The target is a lysozyme, an enzyme that cuts bacterial cell walls, from a member of the Chitinibacteraceae; its sequence, possibly one domain of the protein, reads: MAKLNAKTIAATVATLSLAATMLVKPFEGKRNVTYLDPIGIPTACYGHTGPTVRVGQVNTDAQCNALLEVDLASALADVDRCTPNLATSPRAAFTSLAFNIGGAKYCASSLAKKANAGDLRGACAELSRWVYAAGKPLNGLIKRRAAERAICEQDMHRRSG
The starting design, a minibinder of 63 residues, reads: MERAVRRFIERQWEILGDSPRQFRQTLRDVADDPDEAAAFPDLAGMTPEELAEFRRRLAAVRR

Here is the predicted structure of the unmutated complex.
Amino acid sequence: MAKLNAKTIAATVATLSLAATMLVKPFEGKRNVTYLDPIGIPTACYGHTGPTVRVGQVNTDAQCNALLEVDLASALADVDRCTPNLATSPRAAFTSLAFNIGGAKYCASSLAKKANAGDLRGACAELSRWVYAAGKPLNGLIKRRAAERAICEQDMHRRSG
Amino acid sequence: MERAVRRFIERQWEILGDSPRQFRQTLRDVADDPDEAAAFPDLAGMTPEELAEFRRRLAAVRR
């Protein structure tokens, strides 16, 4: 079991907060009233699904934020498992990617391989590859990946001097 | 037109079903952005009027 201490908790909270406020909320559609998505899956808020989600349920903004934090924590767990020991900024950016594409695709990615090989700037650059829908670059994904890459790299200039 | 919208949705799910958030983002972007819709390969044969109707029906599917 991983050891819990104040610094680890603070880093995790900082990561989730950064991913939610700067990356996921700006790019995810939000609906407070639970609806059926186009394929018939009951969906709430920032895309939350699961057995307790019921069509017609009205969620407050606070409830939507809580559901988002649960889903982001799940994506972060995948990121931590597959690419351990990331600093906060890349950890948040990759969590946002894993949230959007799914943990299985994240863990199998060349991005994850580069991060584990110590090539963090190369891993950040790999975000730009995740822009395709149906063989076509989607402008919304291009903008989303660019925002994730900017977060990923934001502290690197200080380190490299 | 309804068959065309259903076929489009099912095709995107076939491609992106293992990434449901990307699936929903793709449908949302096509419905909300006429330039995105006009550039989308699956929709290349539509007139502007047909494309506008397609986008309205796609946006309405979540009723």

No experiment stands behind what follows: the structures and the outcomes alike are computed.

The site on the target has three neighboring parts. The first is a nonpolar strand region around P38, I39 and I41, with charged D37 beside it. The second is a more polar area containing D71, F99, N100, I101 and K105, next to the exposed backbone of Y46 and G47. The third runs from A133 to R144 and mixes nonpolar side chains (A134, L138, L141) with positive ones (K136, R144).

The binder meets the first part with nonpolar residues from three helices: I9 and W13 of helix 1, F23 and L27 of helix 2, and V61 of helix 4. R24 adds a salt bridge to D37. Toward the second part, D18 pairs with K105, and R21 forms a salt bridge with D71 while hydrogen-bonding to the backbone of Y46 and G47. Toward the third, Q25 and T26 of helix 2 work alongside E36 of helix 3 and the loop residues F40 and P41. This design is the first template, and each variant is compared with the template of its moment.

The first variant carries R62->L, near the end of helix 4. R62 lies against the target's P38, with its positive charge close to that of R31. Per the model, R62->L probably impairs recognition of the target. L62 still touches P38, and its backbone now hydrogen-bonds to R31, so the contacts at this position do not explain the loss. Elsewhere Q25 loses its contact with L141 and R28 its hydrogen bond to the backbone of F27, which may contribute. The template is unchanged.

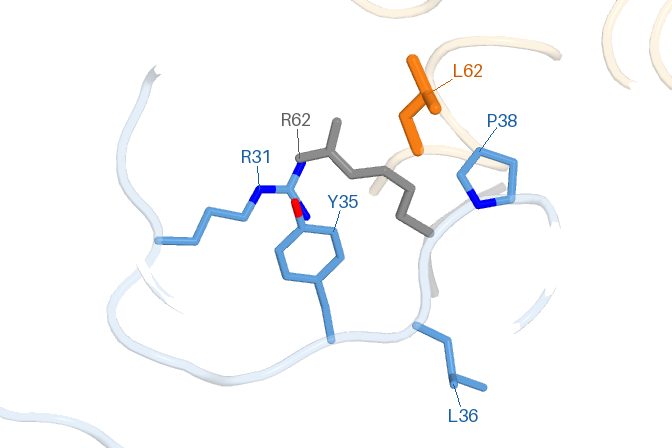
R62->L in close-up, with the old side chain in gray, the new one in orange and the target's R31, Y35, L36 and P38 in blue. Only one of the repeated predictions is pictured each time, with dashes for its possible hydrogen bonds; the text goes by what most predictions agree on, which may be fewer bonds.

The next variant is F40->D, in the loop after helix 3. F40 covers A134, L138 and the side chain of K136. The F40->D variant's affinity probably sinks far below that of the template. The model settles on no reliable placement for this variant, so there are no new contacts to read. A plausible reason is that a small, charged aspartate cannot replace a large aromatic ring against nonpolar A134 and L138. F40 stays.

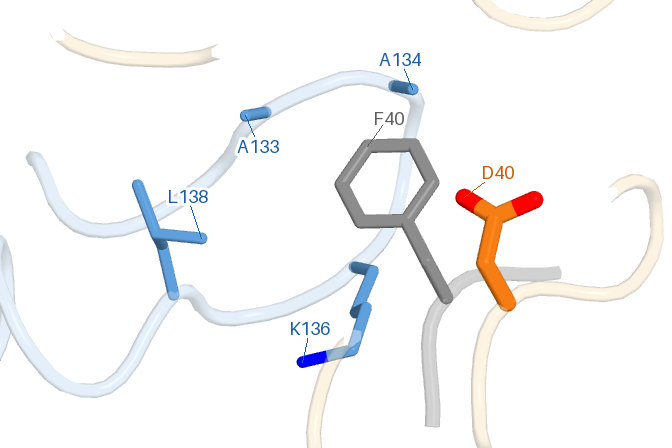
F40->D, laid onto the earlier design's pose, beside the target's A133, A134, K136 and L138.

Two substitutions come together in Q22->A/R62->L. Q22, in helix 2, has only light contact with N100, I101, K105, L141 and R145 of the target; R62 sits as before, against P38 and near R31. For the Q22->A/R62->L variant, predicted affinity for the target relative to the template falls. Again no dependable pose emerges, so the contacts offer no explanation. R62->L alone was already predicted to be harmful, and the share of Q22->A cannot be separated. Neither is kept.

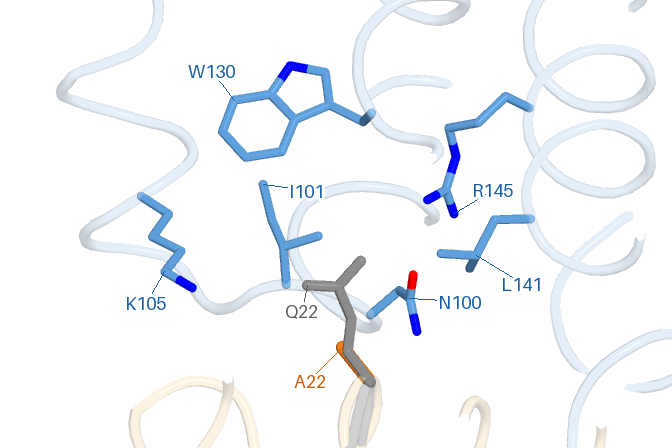
Q22->A in close-up, with the target's N100, I101, K105, W130, L141 and R145.

E36->D shortens an acidic side chain in helix 3. E36 forms a salt bridge with the target's K136, touches L138 and hydrogen-bonds to the backbone of N139. Following E36->D, the target is predicted to be bound better than by the template. D36 gives up the salt bridge but keeps the other two contacts and also rests against N139. Nearby, D33 gains a hydrogen bond to N139, and Q22 one to K105. The shorter acid may simply fit better beside N139. E36->D is carried forward in the new template.

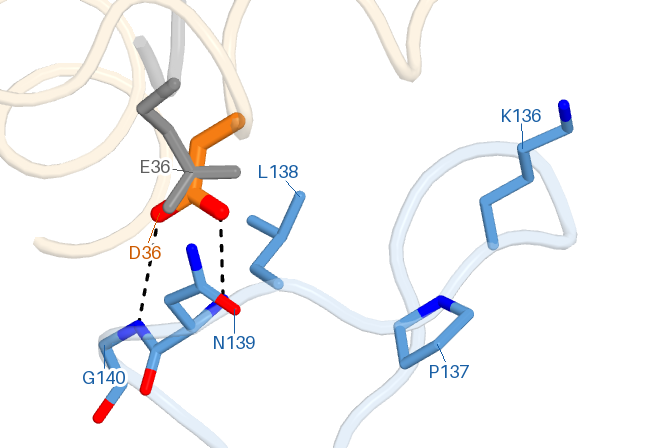
E36->D in close-up, with the target's K136, P137, L138, N139 and G140.

Q25->E tests the middle of helix 2, where Q25 hydrogen-bonds to the target's N100 and R144 and lies against L141. It seems that Q25->E, when placed in the template, is unfavorable to binding, at least as modelled. E25 gains a salt bridge with R144 and keeps L141, but it loses N100 and brings its negative charge close to that of E28. That repulsion, with the lost hydrogen bond, may outweigh the salt bridge. Q25 remains.

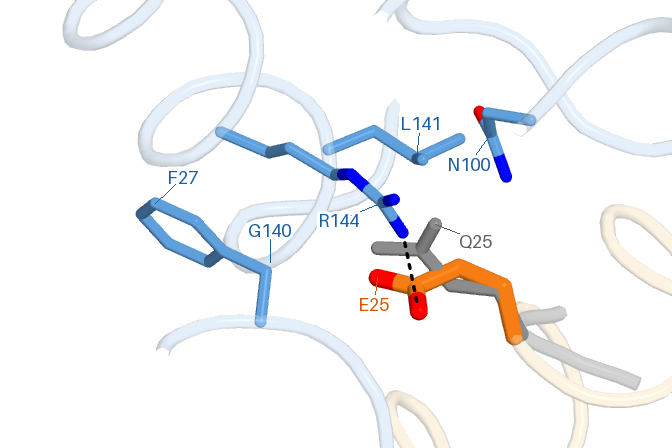
Q25->E in close-up, with the target's F27, N100, G140, L141 and R144.

The same glutamine, with the same contacts to N100, R144 and L141, is next shortened by Q25->N. Note: Q25->N is expected to weaken the complex with the target. N25 keeps the amide group but none of the three contacts, and hydrogen-bonds to E28 instead. The side chain is probably too short to serve N100 and R144 together. The template stands.

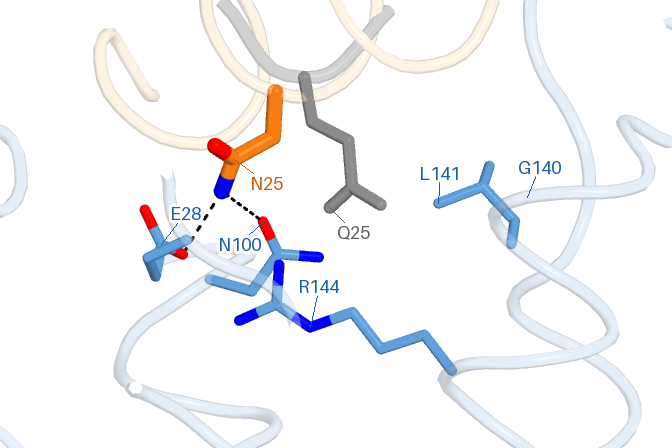
Q25->N in close-up, with the target's E28, N100, G140, L141 and R144.

R21->K exchanges one positive residue for another in helix 2. R21 forms a salt bridge with the target's D71, hydrogen-bonds to the backbone of Y46 and G47, and lies against G47, F99 and N100. Per the model, R21->K probably impairs recognition of the target. K21 keeps only F99 and N100. Lysine has the charge but fewer hydrogen-bonding groups than arginine, which may be why it cannot hold this cluster of partners. R21 stays.

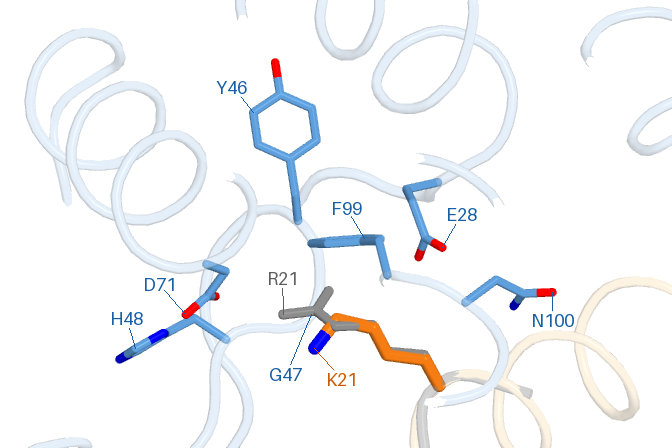
R21->K in close-up, with the target's E28, Y46, G47, H48, D71, F99 and N100.

Q22->L replaces a polar side chain with a nonpolar one. In the current template Q22 hydrogen-bonds to the target's K105 and touches I101, while its backbone hydrogen-bonds to the backbone of N100. The Q22->L variant's affinity probably rises above that of the template. The backbone bond survives; the contacts with K105 and I101 give way to one with L141. Leucine probably suits that nonpolar neighbor better than glutamine does. Q22->L joins E36->D in the new template.

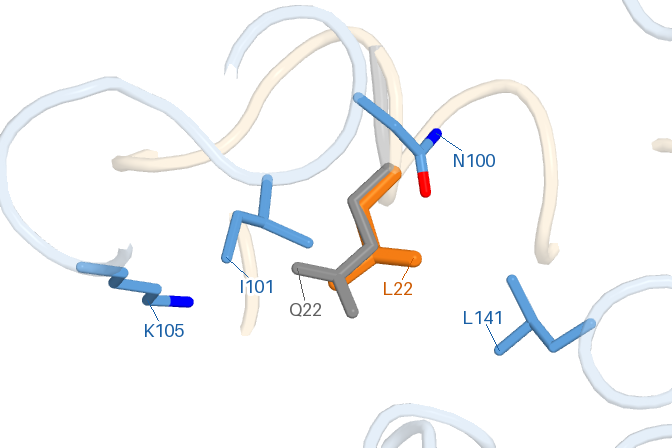
Q22->L in close-up, with the target's N100, I101, K105 and L141.

R62->L is now tried in this changed background, where R62 lies against the target's Y35 and is still close to R31. For the R62->L variant, predicted affinity for the target relative to the template stays about level. L62 touches P38, and its backbone hydrogen-bonds to R31. Gaining a nonpolar side chain and removing a like charge bring no visible benefit, and the contacts do not say why the substitution costs less here than in the starting design. R62 is retained.

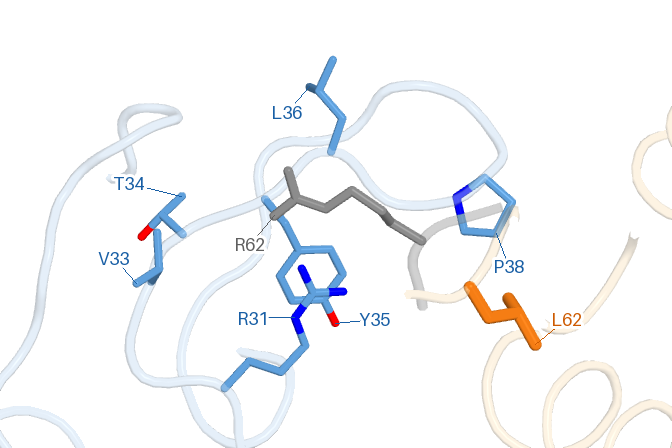
R62->L in the newer template, with the target's R31, V33, T34, Y35, L36 and P38.

L22->N puts a polar residue back at position 22, where L22 touches the target's L141 and keeps the backbone bond to N100. Following L22->N, the target is predicted to be bound far worse than by the template. The backbone bond remains, but the contact with L141 is gone. A short polar side chain probably leaves that nonpolar surface uncovered. L22 stays.

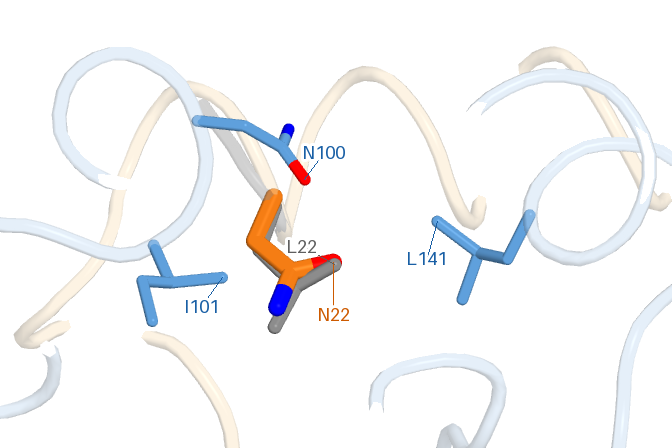
L22->N in close-up, with the target's N100, I101 and L141.

A39->S makes a small change at the end of helix 3, where A39 rests against the target's K136. It seems that A39->S, when placed in the template, is nearly inconsequential for predicted binding. S39 comes only lightly near K136 and P137. Both side chains are small, so little is probably gained or lost between them. A39 is kept.

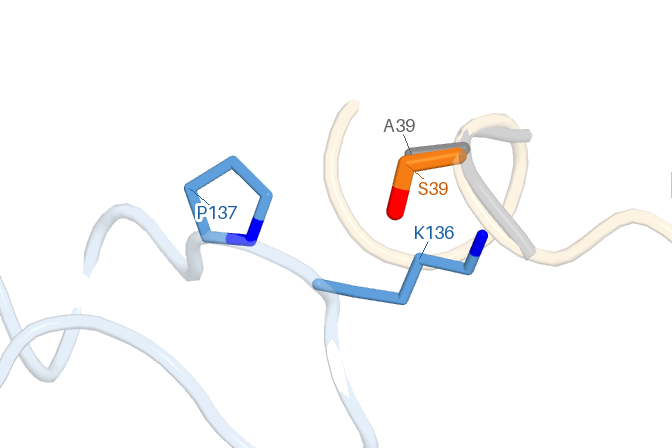
A39->S in close-up, with the target's K136 and P137.

Q25->F/D36->K changes two established contact residues at once. Q25 has its hydrogen bonds to N100 and R144 and its contact with L141; D36 touches L138 and N139 and hydrogen-bonds to the backbone of N139. Note: Q25->F/D36->K is expected to weaken the complex with the target severely. The model finds no trustworthy pose, so the damage cannot be divided between the two. One possible factor is that K36 brings a positive charge to a region that already holds the target's K136. Both are dropped.

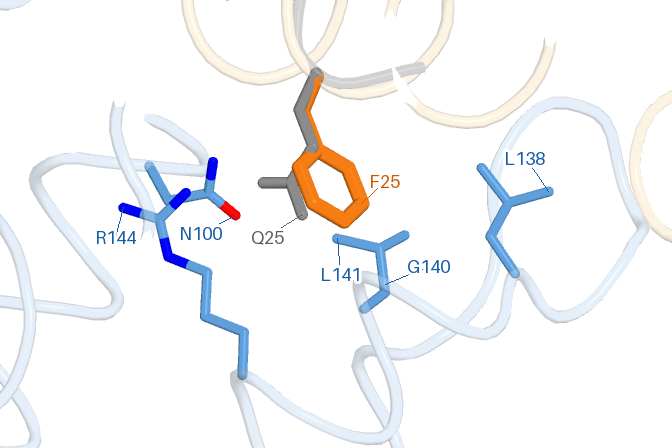
Q25->F, laid onto the earlier design's pose, with the target's N100, L138, G140, L141 and R144.

A39->R/D42->E is another pair. A39 touches the target's K136, while D42, in the loop beyond, has no steady contact. Per the model, A39->R/D42->E probably enhances recognition of the target. R39 lies against K136 and P137 and hydrogen-bonds to N139 and to the backbone of P137; E42 still has no steady partner. The longer, hydrogen-bonding arginine is the likelier source of the gain, but the pair does not isolate it. Both substitutions enter the new template.

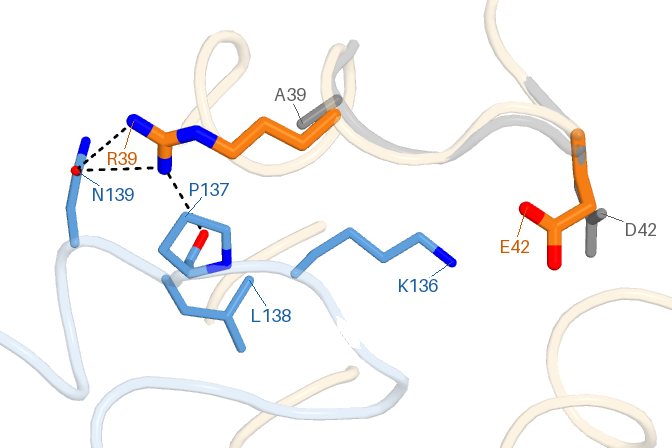
A39->R and D42->E in close-up, with the target's K136, P137, L138 and N139.

Q25->W places a large aromatic residue where Q25 bonds to the target's N100 and R144 and touches L141. The Q25->W variant's affinity probably sinks far below that of the template. W25 lies against G140 and L141, but both hydrogen bonds disappear, and T26 loses its contact with L138. Nonpolar contact alone probably does not repay the lost polar partners. Q25 stays.

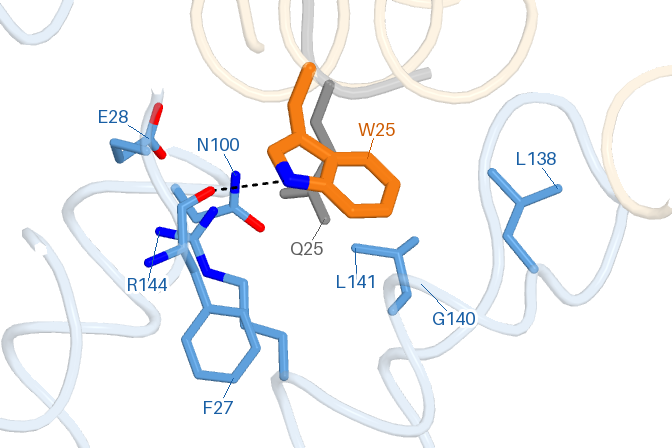
Q25->W in close-up, with the target's F27, E28, N100, L138, G140, L141 and R144.

D36->E restores the longer acid in helix 3, where D36 touches the target's L138 and N139 and hydrogen-bonds to the backbone of N139. For the D36->E variant, predicted affinity for the target relative to the template falls sharply. E36 keeps all of these contacts and adds a bond to the backbone of G140, so its own contacts do not explain the drop. Its neighbors lose some: D33 its bond to N139, R39 its contact with K136, and L22 its contact with A133. The extra length may disturb them. D36 remains.

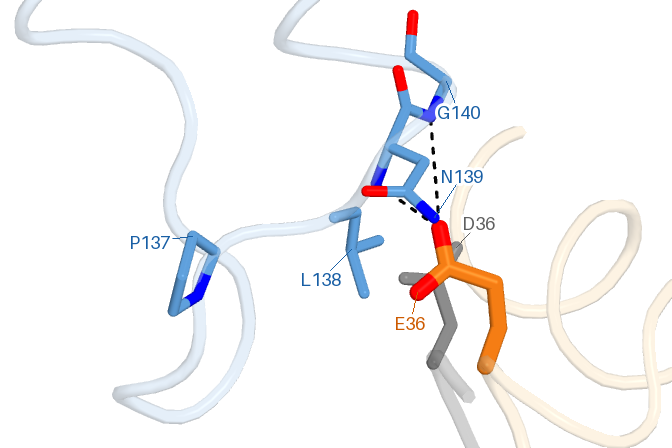
D36->E in close-up, with the target's P137, L138, N139 and G140.

D33->E lengthens an acid in the loop before helix 3, where D33 hydrogen-bonds to the target's N139. Following D33->E, the target is predicted to be bound worse than by the template. E33 has only slight contact with N139, and the bond is lost. The longer side chain probably does not suit this close partner. D33 is kept.

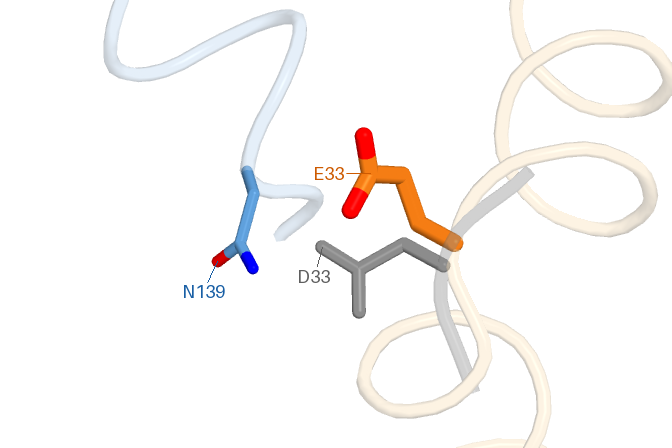
D33->E in close-up, with the target's N139.

R39->D reverses the charge at position 39, where R39 touches the target's K136 and P137 and bonds to N139 and the backbone of P137. It seems that R39->D, when placed in the template, is unfavorable to predicted binding. D39 keeps only a hydrogen bond from its own backbone to K136, and L16 loses its contact with A133. The opposite charge forms no salt bridge with K136; the shorter side chain probably cannot replace arginine's several contacts. R39 stays.

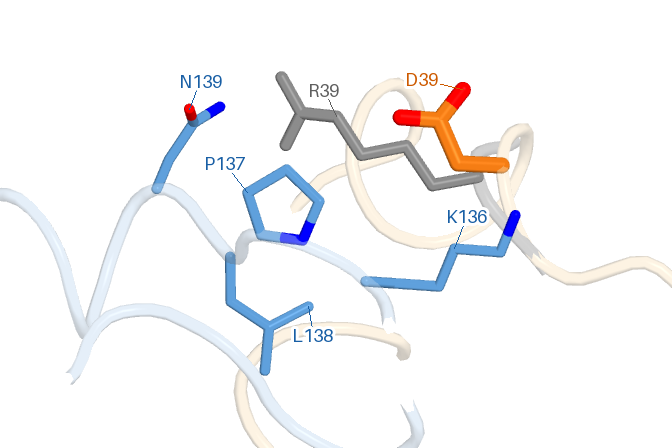
R39->D in close-up, with the target's K136, P137, L138 and N139.

The best design overall is therefore the template carrying E36->D, Q22->L, A39->R and D42->E, predicted to bind far better than the starting design: MERAVRRFIERQWEILGDSPRLFRQTLRDVADDPDDAARFPELAGMTPEELAEFRRRLAAVRR

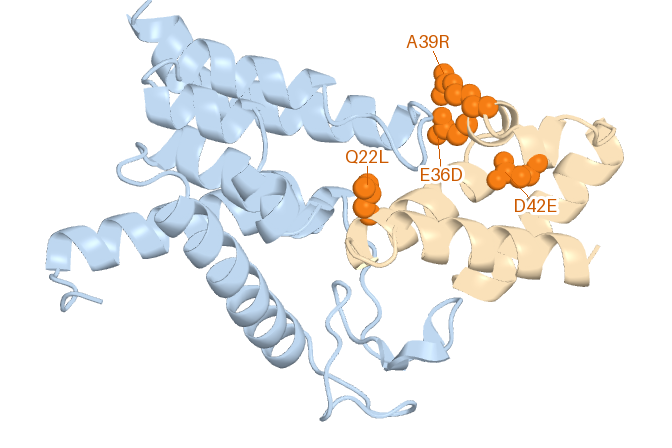
The whole final complex, with the target in pale blue, the binder in pale orange and the side chains that differ from the start as orange spheres.

What this target wants from a binder, as far as the predictions show, is a different chemistry on each part of the site. Around P38, I39 and I41 the design relies on nonpolar I9, W13, F23, L27 and V61. None of these was varied, so their importance is inferred from contacts alone. The same holds for the salt bridges D18 makes with K105 and R24 with D37.

Helix 2 carries the most closely tested positions. Position 21 favors arginine, which reaches D71 and the backbone of Y46 and G47 together; lysine's charge is not enough. Position 22 favors a nonpolar side chain beside L141, with leucine predicted better than glutamine and far better than asparagine. Position 25 favors glutamine, long enough and polar enough for N100 and R144 while still touching L141. A negative charge, a shorter amide and a bulky tryptophan all do worse there; phenylalanine was tried only alongside another change.

Around K136 to N139, the predictions favor short acids at positions 33 and 36, where one extra carbon is costly. Position 39 favors arginine over aspartate, and serine is no improvement on alanine; arginine's advantage over alanine was seen only together with D42->E. Position 40 favors a large aromatic residue and should not be given a charged aspartate. Position 62 offers little: leucine there ranges from harmful to neutral. The broader caution is that a new salt bridge or an extra contact does not guarantee a gain if it costs the partners already in place.